Biochemist: The target is an OsmC family protein from Bacillus methanolicus: MARIQLKASGITEQTTSKITTGTHTFNIDEPESQGGKNTGPNPLQTVLGALIGCENIIANMVAKEINFDLQGIIFSVKGELDSRL

The starting design is a 71-residue minibinder: MSKTQKVKLKILIIVIITTTGIELSKITGSKEVLEQAKQYMNTLKSMAEEAENEEERKAPEKALKILESLQ

This is the structural model for those sequences.
Amino acid sequence: MARIQLKASGITEQTTSKITTGTHTFNIDEPESQGGKNTGPNPLQTVLGALIGCENIIANMVAKEINFDLQGIIFSVKGELDSRL
Amino acid sequence: MSKTQKVKLKILIIVIITTTGIELSKITGSKEVLEQAKQYMNTLKSMAEEAENEEERKAPEKALKILESLQ
């Protein structure tokens, strides 16, 4: 199978990371209660969102292959962190 | 929902759970997480082996092919 290379770059200012992937940009940050600027989801929330994205894409691919009329999925995902540092 | 639709929904639910395990194992490097994902793939294999007809066999097999491509 062909290998696909994916790239991301970023420029930061304080707690805000502005991420670029091809023609898309998005921010990763922290809420103000955690010392951030709240300009985007935090790193863990971004990972959770990426997993949801993967699940949705693969589910749609399979639904097409098996002739299931998939009209949409509602995801609810929870992540927990140990806040003791 | 018809029986066929219920089986296809079950396949999609297994696919969603398996996809999470495969991608999370890539992020964490955890072989344990990957092995858990493979157990869900074995469920799809069993569904294909126990199928009563060609259409029931092909659906889990098509799902398996897509999931195997994620690895």

How does it sit?

Structural biologist: Its first and third helices lie against a largely helical stretch of the target, from Cys54 to Phe68. That surface is mostly hydrophobic, although the target's Glu55 and Glu65 take part in hydrogen bonds. All structures and binding outcomes here come from computation, not measurement. We compare each variant with the reference, the best design so far.

Biochemist: The binder's Thr19, in helix 1, rests against the target's Cys54, Glu55 and Ile58. Its Lys62, in helix 3, hydrogen-bonds to the target's Glu65 backbone. True or false: threonine 19 to lysine with lysine 62 to arginine would boost predicted affinity.

Structural biologist: False; predicted affinity goes down, and the complex has no reliable pose. A long, charged lysine may fit poorly beside the target's Ile58, but either replacement could be responsible.

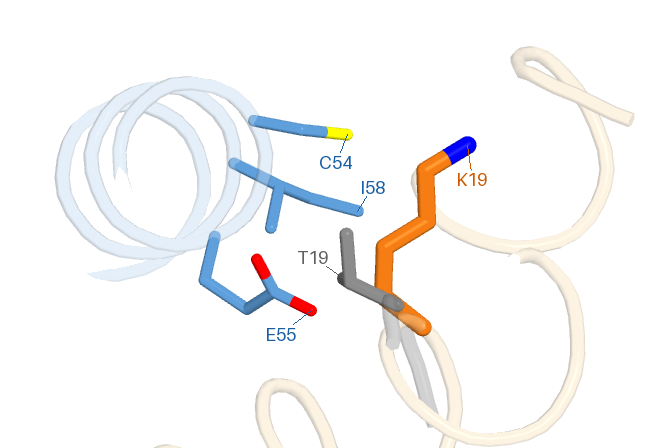
Threonine 19 to lysine near the target's Cys54, Glu55 and Ile58, with the old side chain gray, the new one orange and target residues blue. Here and below, any dashes link polar atoms that lie close in one sampled model; a bond that most other predictions lack is treated as absent in the text.

Biochemist: The binder's Leu9 contacts the target's Phe68, and its Leu67 grazes the target's Ile58. What's the outcome of leucine 9 to arginine with leucine 67 to alanine?

Structural biologist: A large reduction in predicted binding, with no dependable placement. Arginine puts charge at a hydrophobic contact, while alanine may leave helix 3 less well supported.

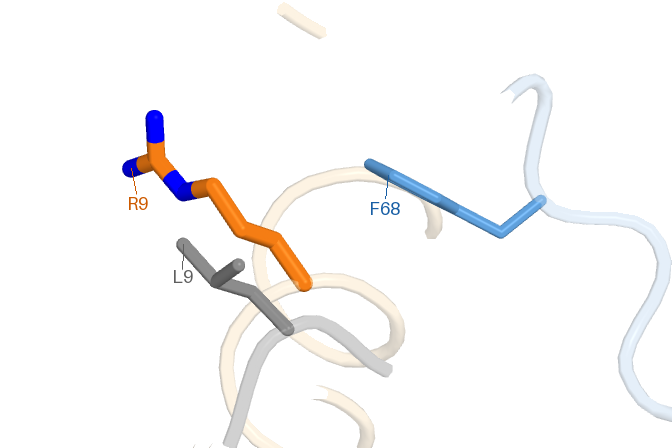
Leucine 9 to arginine beside the target's Phe68.

Biochemist: Back to the binder's Thr19, along with its Leu24, which brushes the target's Leu51. With threonine 19 to valine and leucine 24 to proline, does the binder become less sticky?

Structural biologist: Yes, far less sticky in the prediction, and its position is uncertain. Valine nearly matches threonine in shape, so I suspect the proline, which lacks a backbone amide hydrogen and can disrupt helix 1.

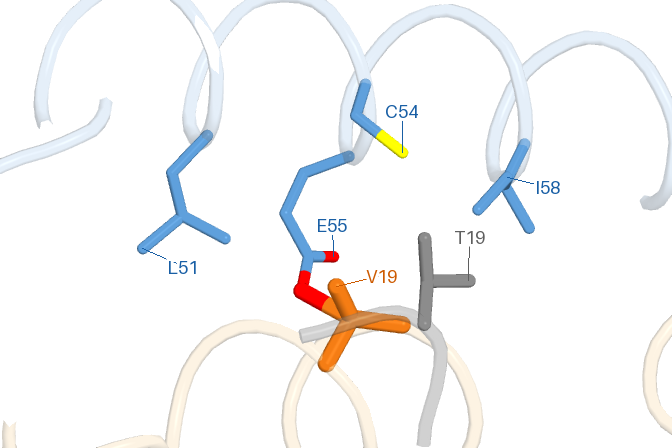
Threonine 19 to valine near the target's Leu51, Cys54, Glu55 and Ile58.

Biochemist: The binder's Gln5 skims the target's Phe68, as its Leu24 does the target's Leu51. How would binding shift with glutamine 5 to glutamate and leucine 24 to isoleucine?

Structural biologist: It would probably not shift, by the prediction. Glu5 remains peripheral, and Ile24 settles more firmly against the target's Leu51. These edge positions seem to tolerate similarly sized side chains.

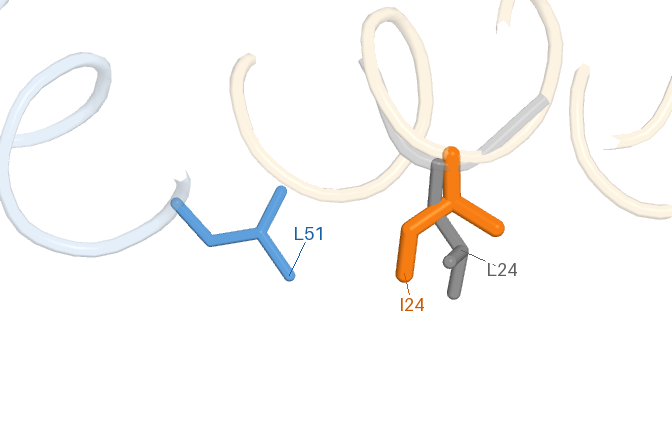
Leucine 24 to isoleucine beside the target's Leu51.

Biochemist: Hypothetically, would glutamine 5 to glutamate make binding worse or better alongside serine 30 to aspartate, at a binder loop position without steady target contact?

Structural biologist: Neither, as modelled. Glu5 still only skims the target's Phe68, and Asp30 finds no lasting partner, though the binder's Leu24 now leans on the target's Leu51. Both new charges probably stay in water. The starting design remains the reference.

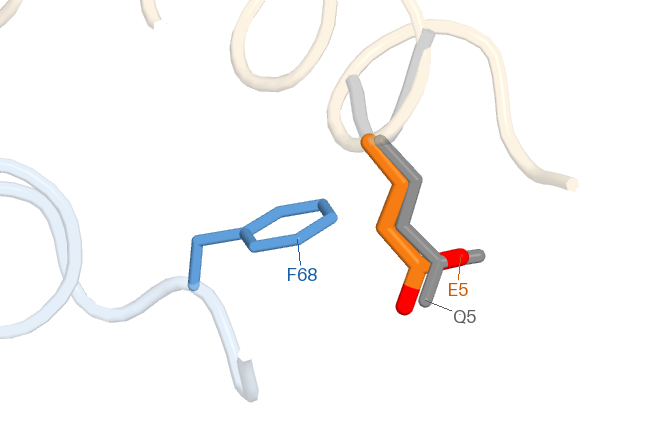
Glutamine 5 to glutamate beside the target's Phe68.

Biochemist: The binder's Leu12 nestles among the target's Ala59, Val62, Ala63, Ile66 and Phe68. Its Leu70, in helix 3, meets the target's Ile58. True or false: leucine 12 to phenylalanine with leucine 70 to threonine would raise predicted affinity.

Structural biologist: False; predicted affinity drops sharply, and no trustworthy pose emerges. The rigid ring may not fit the pocket, and threonine offers less hydrophobic surface. Their effects can't be separated here.

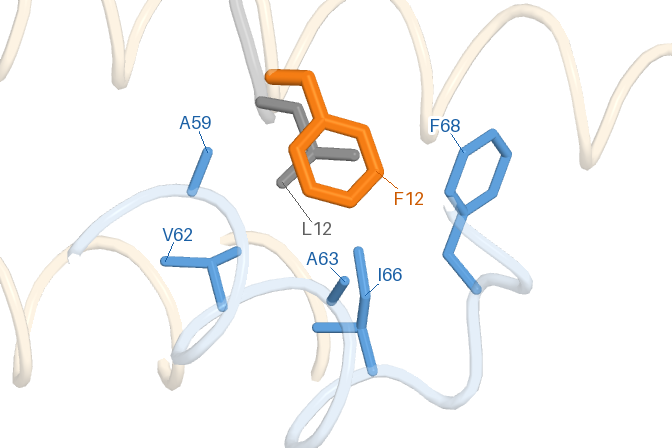
Leucine 12 to phenylalanine among the target's Ala59, Val62, Ala63, Ile66 and Phe68.

Biochemist: In that same pocket, what's the outcome of leucine 12 to tyrosine alone?

Structural biologist: A large predicted reduction, with the docking unresolved. This time the loss belongs to the binder's position 12. Tyrosine is probably too long for the space, and its hydroxyl is costly to bury without a partner.

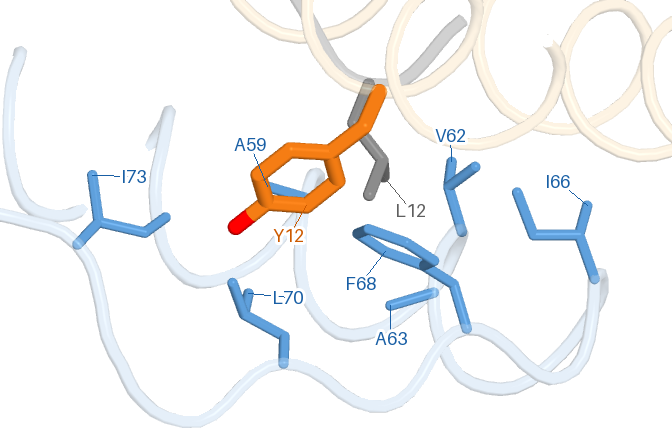
Leucine 12 to tyrosine near the target's Ala59, Val62, Ala63, Ile66 and Phe68.

Biochemist: Glutamate is closer to that leucine's size. With leucine 12 to glutamate, does the binder become less sticky?

Structural biologist: Yes, it is predicted to be much less sticky, and can't be placed reliably. A carboxylate would have to shed its water among nonpolar side chains, so the pocket likely demands the right chemistry as well as size.

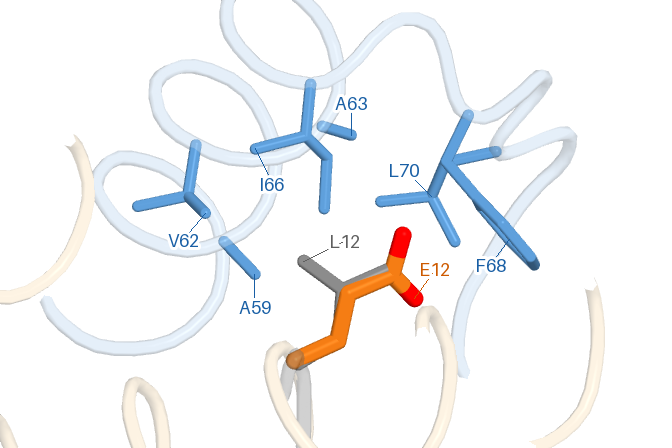
Leucine 12 to glutamate, laid onto the reference's pose, near the target's Ala59, Val62, Ile66 and Phe68.

Biochemist: Take that pocket leucine again, and the binder's Leu70 against the target's Ile58. How would binding shift with leucine 12 to serine and leucine 70 to arginine?

Structural biologist: It is expected to weaken greatly, and no clear pose remains. Small, polar serine would leave the pocket underfilled, while arginine brings charge to another hydrophobic contact. Either could hurt.

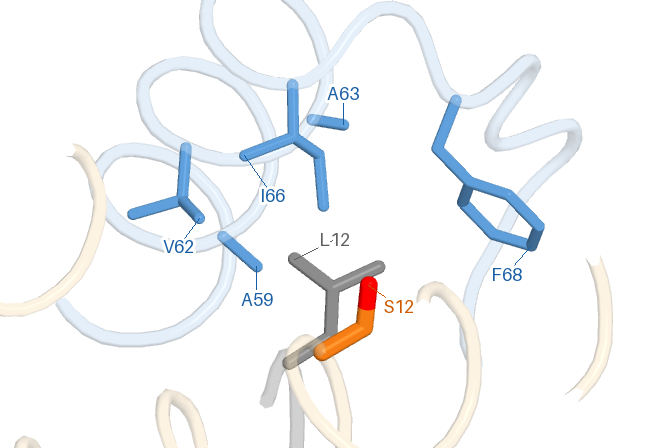
Leucine 12 to serine among the target's Ala59, Val62, Ala63, Ile66 and Phe68.

Biochemist: The binder's Ile66 lies against the target's Met61, Val62 and Glu65, and its Thr19 against Cys54, Glu55 and Ile58. Would threonine 19 to leucine with isoleucine 66 to tyrosine make binding worse or better?

Structural biologist: Far worse, as computed, with no credible arrangement. Both replacements add bulk where the surfaces already meet, which may push the helices apart.

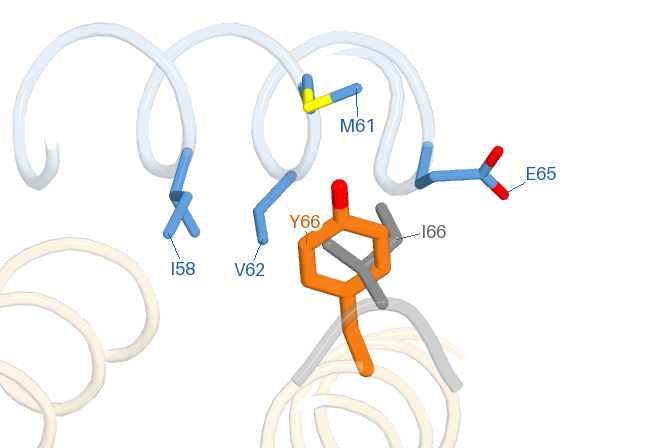
Isoleucine 66 to tyrosine near the target's Ile58, Met61, Val62 and Glu65.

Biochemist: The binder's Ile11 lightly touches the target's Val62 and Ile66, and its Val15 sits against the target's Ile58 and Val62. True or false: isoleucine 11 to glutamine with valine 15 to tryptophan would boost predicted affinity.

Structural biologist: False; predicted affinity falls steeply, and the pose is unreliable. Tryptophan probably overcrowds the middle of the interface, though the polar glutamine may contribute.

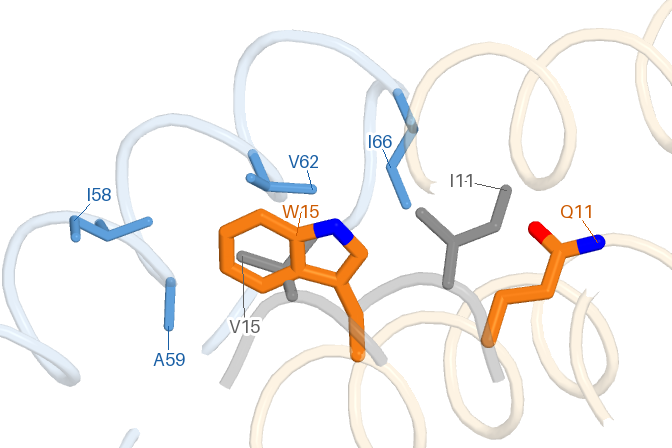
Valine 15 to tryptophan and isoleucine 11 to glutamine near the target's Ile58, Ala59, Val62 and Ile66.

Biochemist: The binder's Glu23 contacts the target's Cys54, and its Leu24 brushes the target's Leu51. What's the outcome of glutamate 23 to aspartate with leucine 24 to tyrosine?

Structural biologist: A large reduction in modelled binding, without a settled pose. Aspartate keeps the charge but suits helices less well, and tyrosine may be too bulky. I can't assign the loss to either.

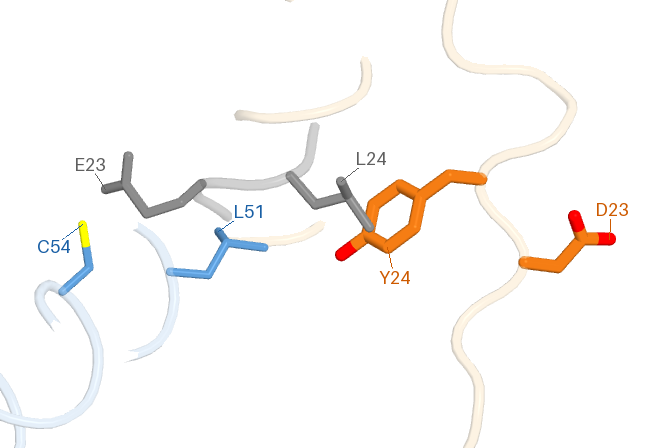
Leucine 24 to tyrosine and glutamate 23 to aspartate, laid onto the reference's pose, near the target's Leu51 and Cys54.

Biochemist: Besides Leu12 in its pocket, the binder has Ala59, in helix 3, against the target's Ile66. With leucine 12 to tryptophan and alanine 59 to methionine, does it become less sticky?

Structural biologist: Yes, much less sticky by prediction, and its placement is doubtful. Both side chains grow around the target's Ile66, where extra hydrophobic surface probably can't make up for crowding.

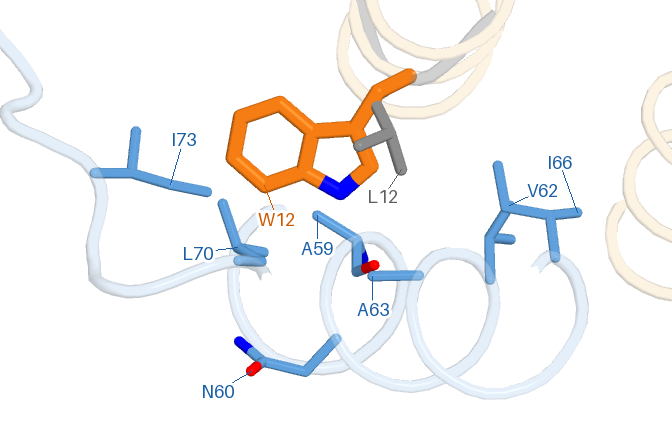
Leucine 12 to tryptophan, laid onto the reference's pose, near the target's Ala59, Val62, Ala63 and Ile66.

Biochemist: The binder's Ile16 meets the target's Glu55 and Ala59, and its Ala63 faces the target's Val62. How would binding shift with isoleucine 16 to tyrosine and alanine 63 to tryptophan?

Structural biologist: It would likely weaken severely; the prediction finds no convincing pose. Alanine lets helices approach closely, which tryptophan would presumably prevent, and the tyrosine may also lack room.

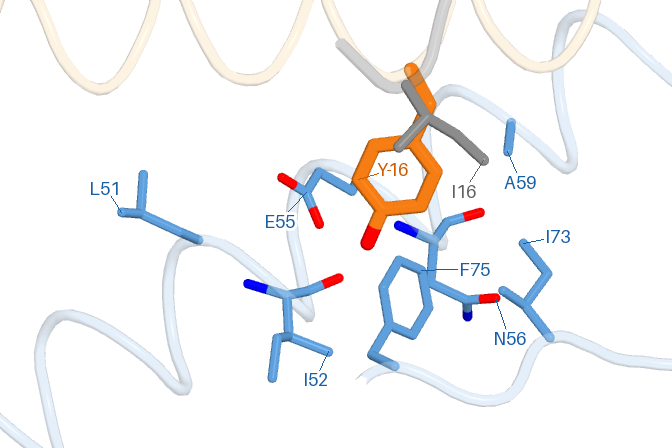
Isoleucine 16 to tyrosine, laid onto the reference's pose, near the target's Glu55, Ala59, Ile73 and Phe75.

Biochemist: The binder's Glu23 touches the target's Cys54, while its Val33, in helix 2, has no steady target contact. Would glutamate 23 to valine with valine 33 to alanine make binding worse or better?

Structural biologist: Better, as predicted. Val23 contacts the target's Leu51 as well as Cys54, and Ala33 stays off the interface. Trading charge for a compact hydrophobic group plausibly suits that patch, though the alanine could help the fold. This variant becomes the reference.

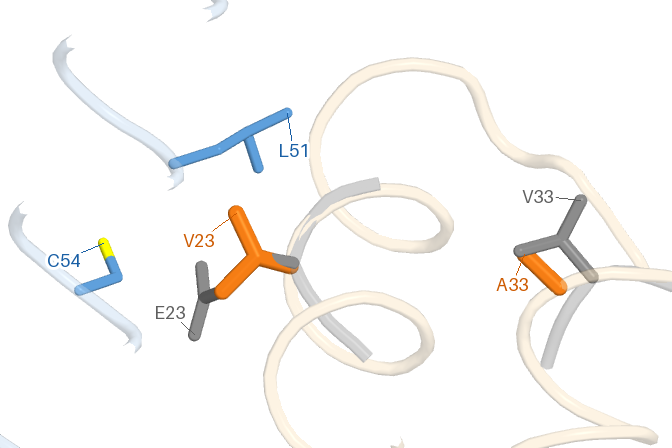
Glutamate 23 to valine and valine 33 to alanine, with the target's Leu51 and Cys54.

Biochemist: The binder's Thr18, in helix 1, and Thr43, in helix 2, make no lasting target contact. True or false: threonine 18 to valine with threonine 43 to valine would boost predicted affinity.

Structural biologist: True, predicted affinity goes up. Neither valine engages the target, so contacts don't explain it. Exchanging hydroxyls for methyls might stabilize the binder's own packing. Both replacements join the reference.

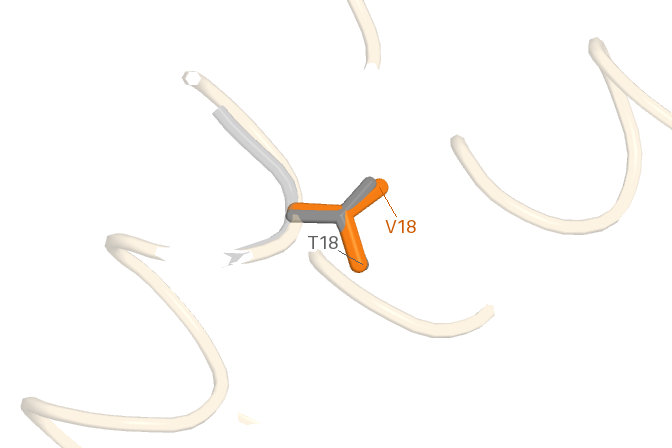
Threonine 18 to valine, with no target residue close enough to draw.

Biochemist: In this reference, the binder's Thr20 rests on the target's Leu51 and hydrogen-bonds to its Glu55. What's the outcome of threonine 20 to methionine?

Structural biologist: No meaningful shift in predicted binding. Met20 loses the hydrogen bond and only grazes those residues, so that bond seems dispensable. The reference keeps threonine.

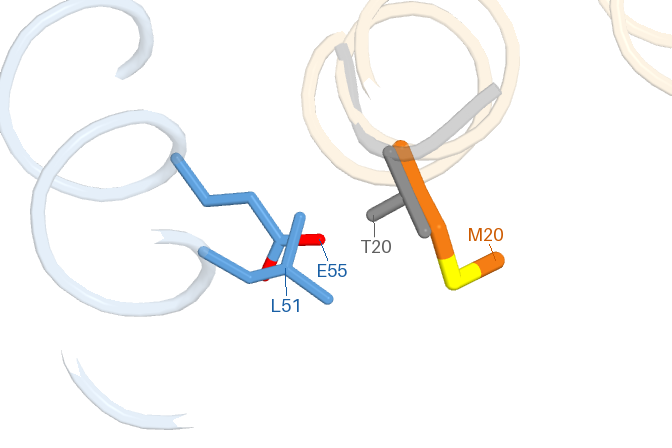
Threonine 20 to methionine near the target's Leu51 and Glu55.

Biochemist: The binder's Leu12 now contacts the target's Val62, Ala63, Ile66 and Phe68, and its Ala63 still faces the target's Val62. With leucine 12 to phenylalanine and alanine 63 to isoleucine, does it become less sticky?

Structural biologist: Yes, far less sticky as modelled, with no secure pose. Both add bulk around the target's Val62, so crowding is again the likely cause.

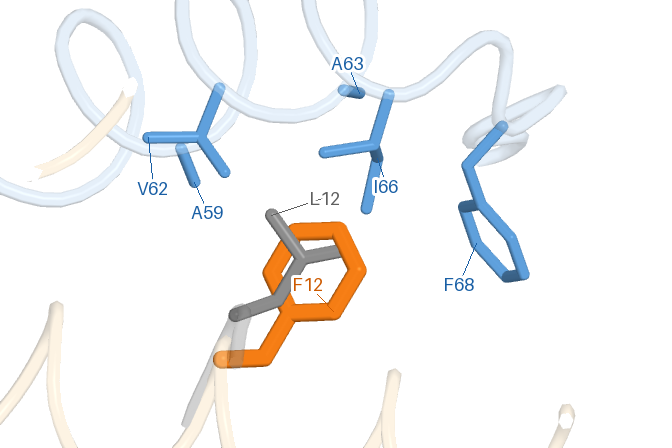
Leucine 12 to phenylalanine near the target's Ala59, Val62, Ala63, Ile66 and Phe68.

Biochemist: Return to the binder's Thr20, with its contact to the target's Leu51 and hydrogen bond to Glu55. How would binding shift with threonine 20 to histidine?

Structural biologist: It is predicted to strengthen. His20 lies against both residues and keeps the hydrogen bond. The binder's Lys62 also regains its bond to the target's Glu65 backbone. The ring probably helps by combining close packing with hydrogen bonding, which methionine doesn't achieve. This becomes the reference.

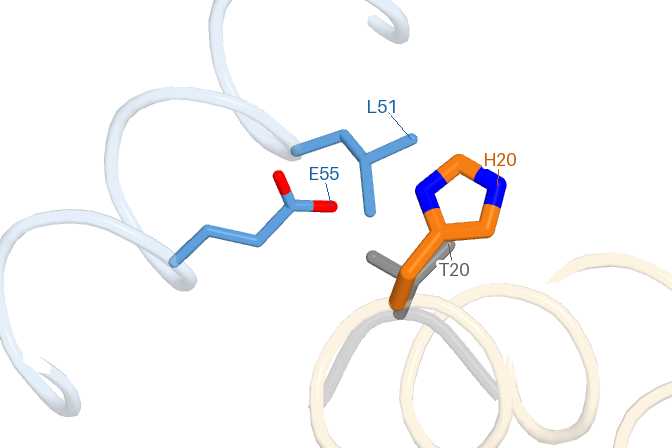
Threonine 20 to histidine near the target's Leu51 and Glu55.

Biochemist: Which design is best overall?

Structural biologist: That one, carrying Val18, His20, Val23, Ala33 and Val43. Its predicted binding is far better than the starting design's, and its interface is modelled with confidence. Its sequence is: MSKTQKVKLKILIIVIIVTHGIVLSKITGSKEALEQAKQYMNVLKSMAEEAENEEERKAPEKALKILESLQ

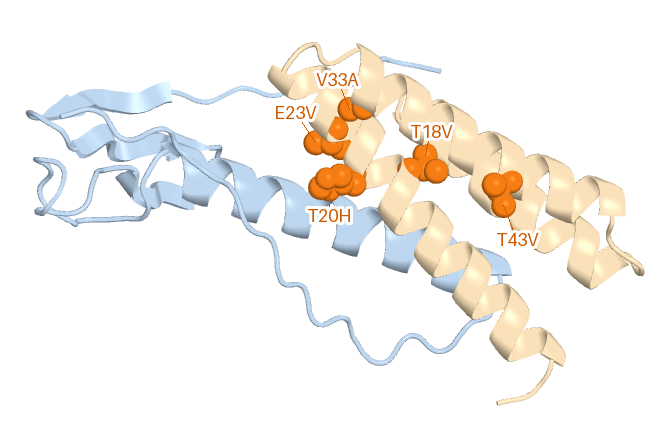
The final complex, with the target pale blue, the binder pale orange and side chains that differ from the start as orange spheres.

Biochemist: What does this target want from a binder?

Structural biologist: The predictions favor compact hydrophobic side chains along its helix. The binder's Leu12 fills the pocket beside the target's Val62, Ile66 and Phe68, and every variant altering it fares far worse. The binder's Leu9, Val15, Ile16, Thr19, Ile66 and Leu70 extend the contact, while its Ala59 and Ala63 allow a close approach, though none of these is varied alone.

At one end, the predictions favor a small hydrophobe at binder position 23 and histidine at 20, facing the target's Leu51, Cys54 and Glu55, with the binder's Ile27 reaching the target's Val47. At the other, the binder's Lys8 and Lys62 hydrogen-bond to the target's backbone. Positions away from the interface can matter too. They argue against buried charge, proline within helix 1, and bulky aromatic rings where the surfaces already meet.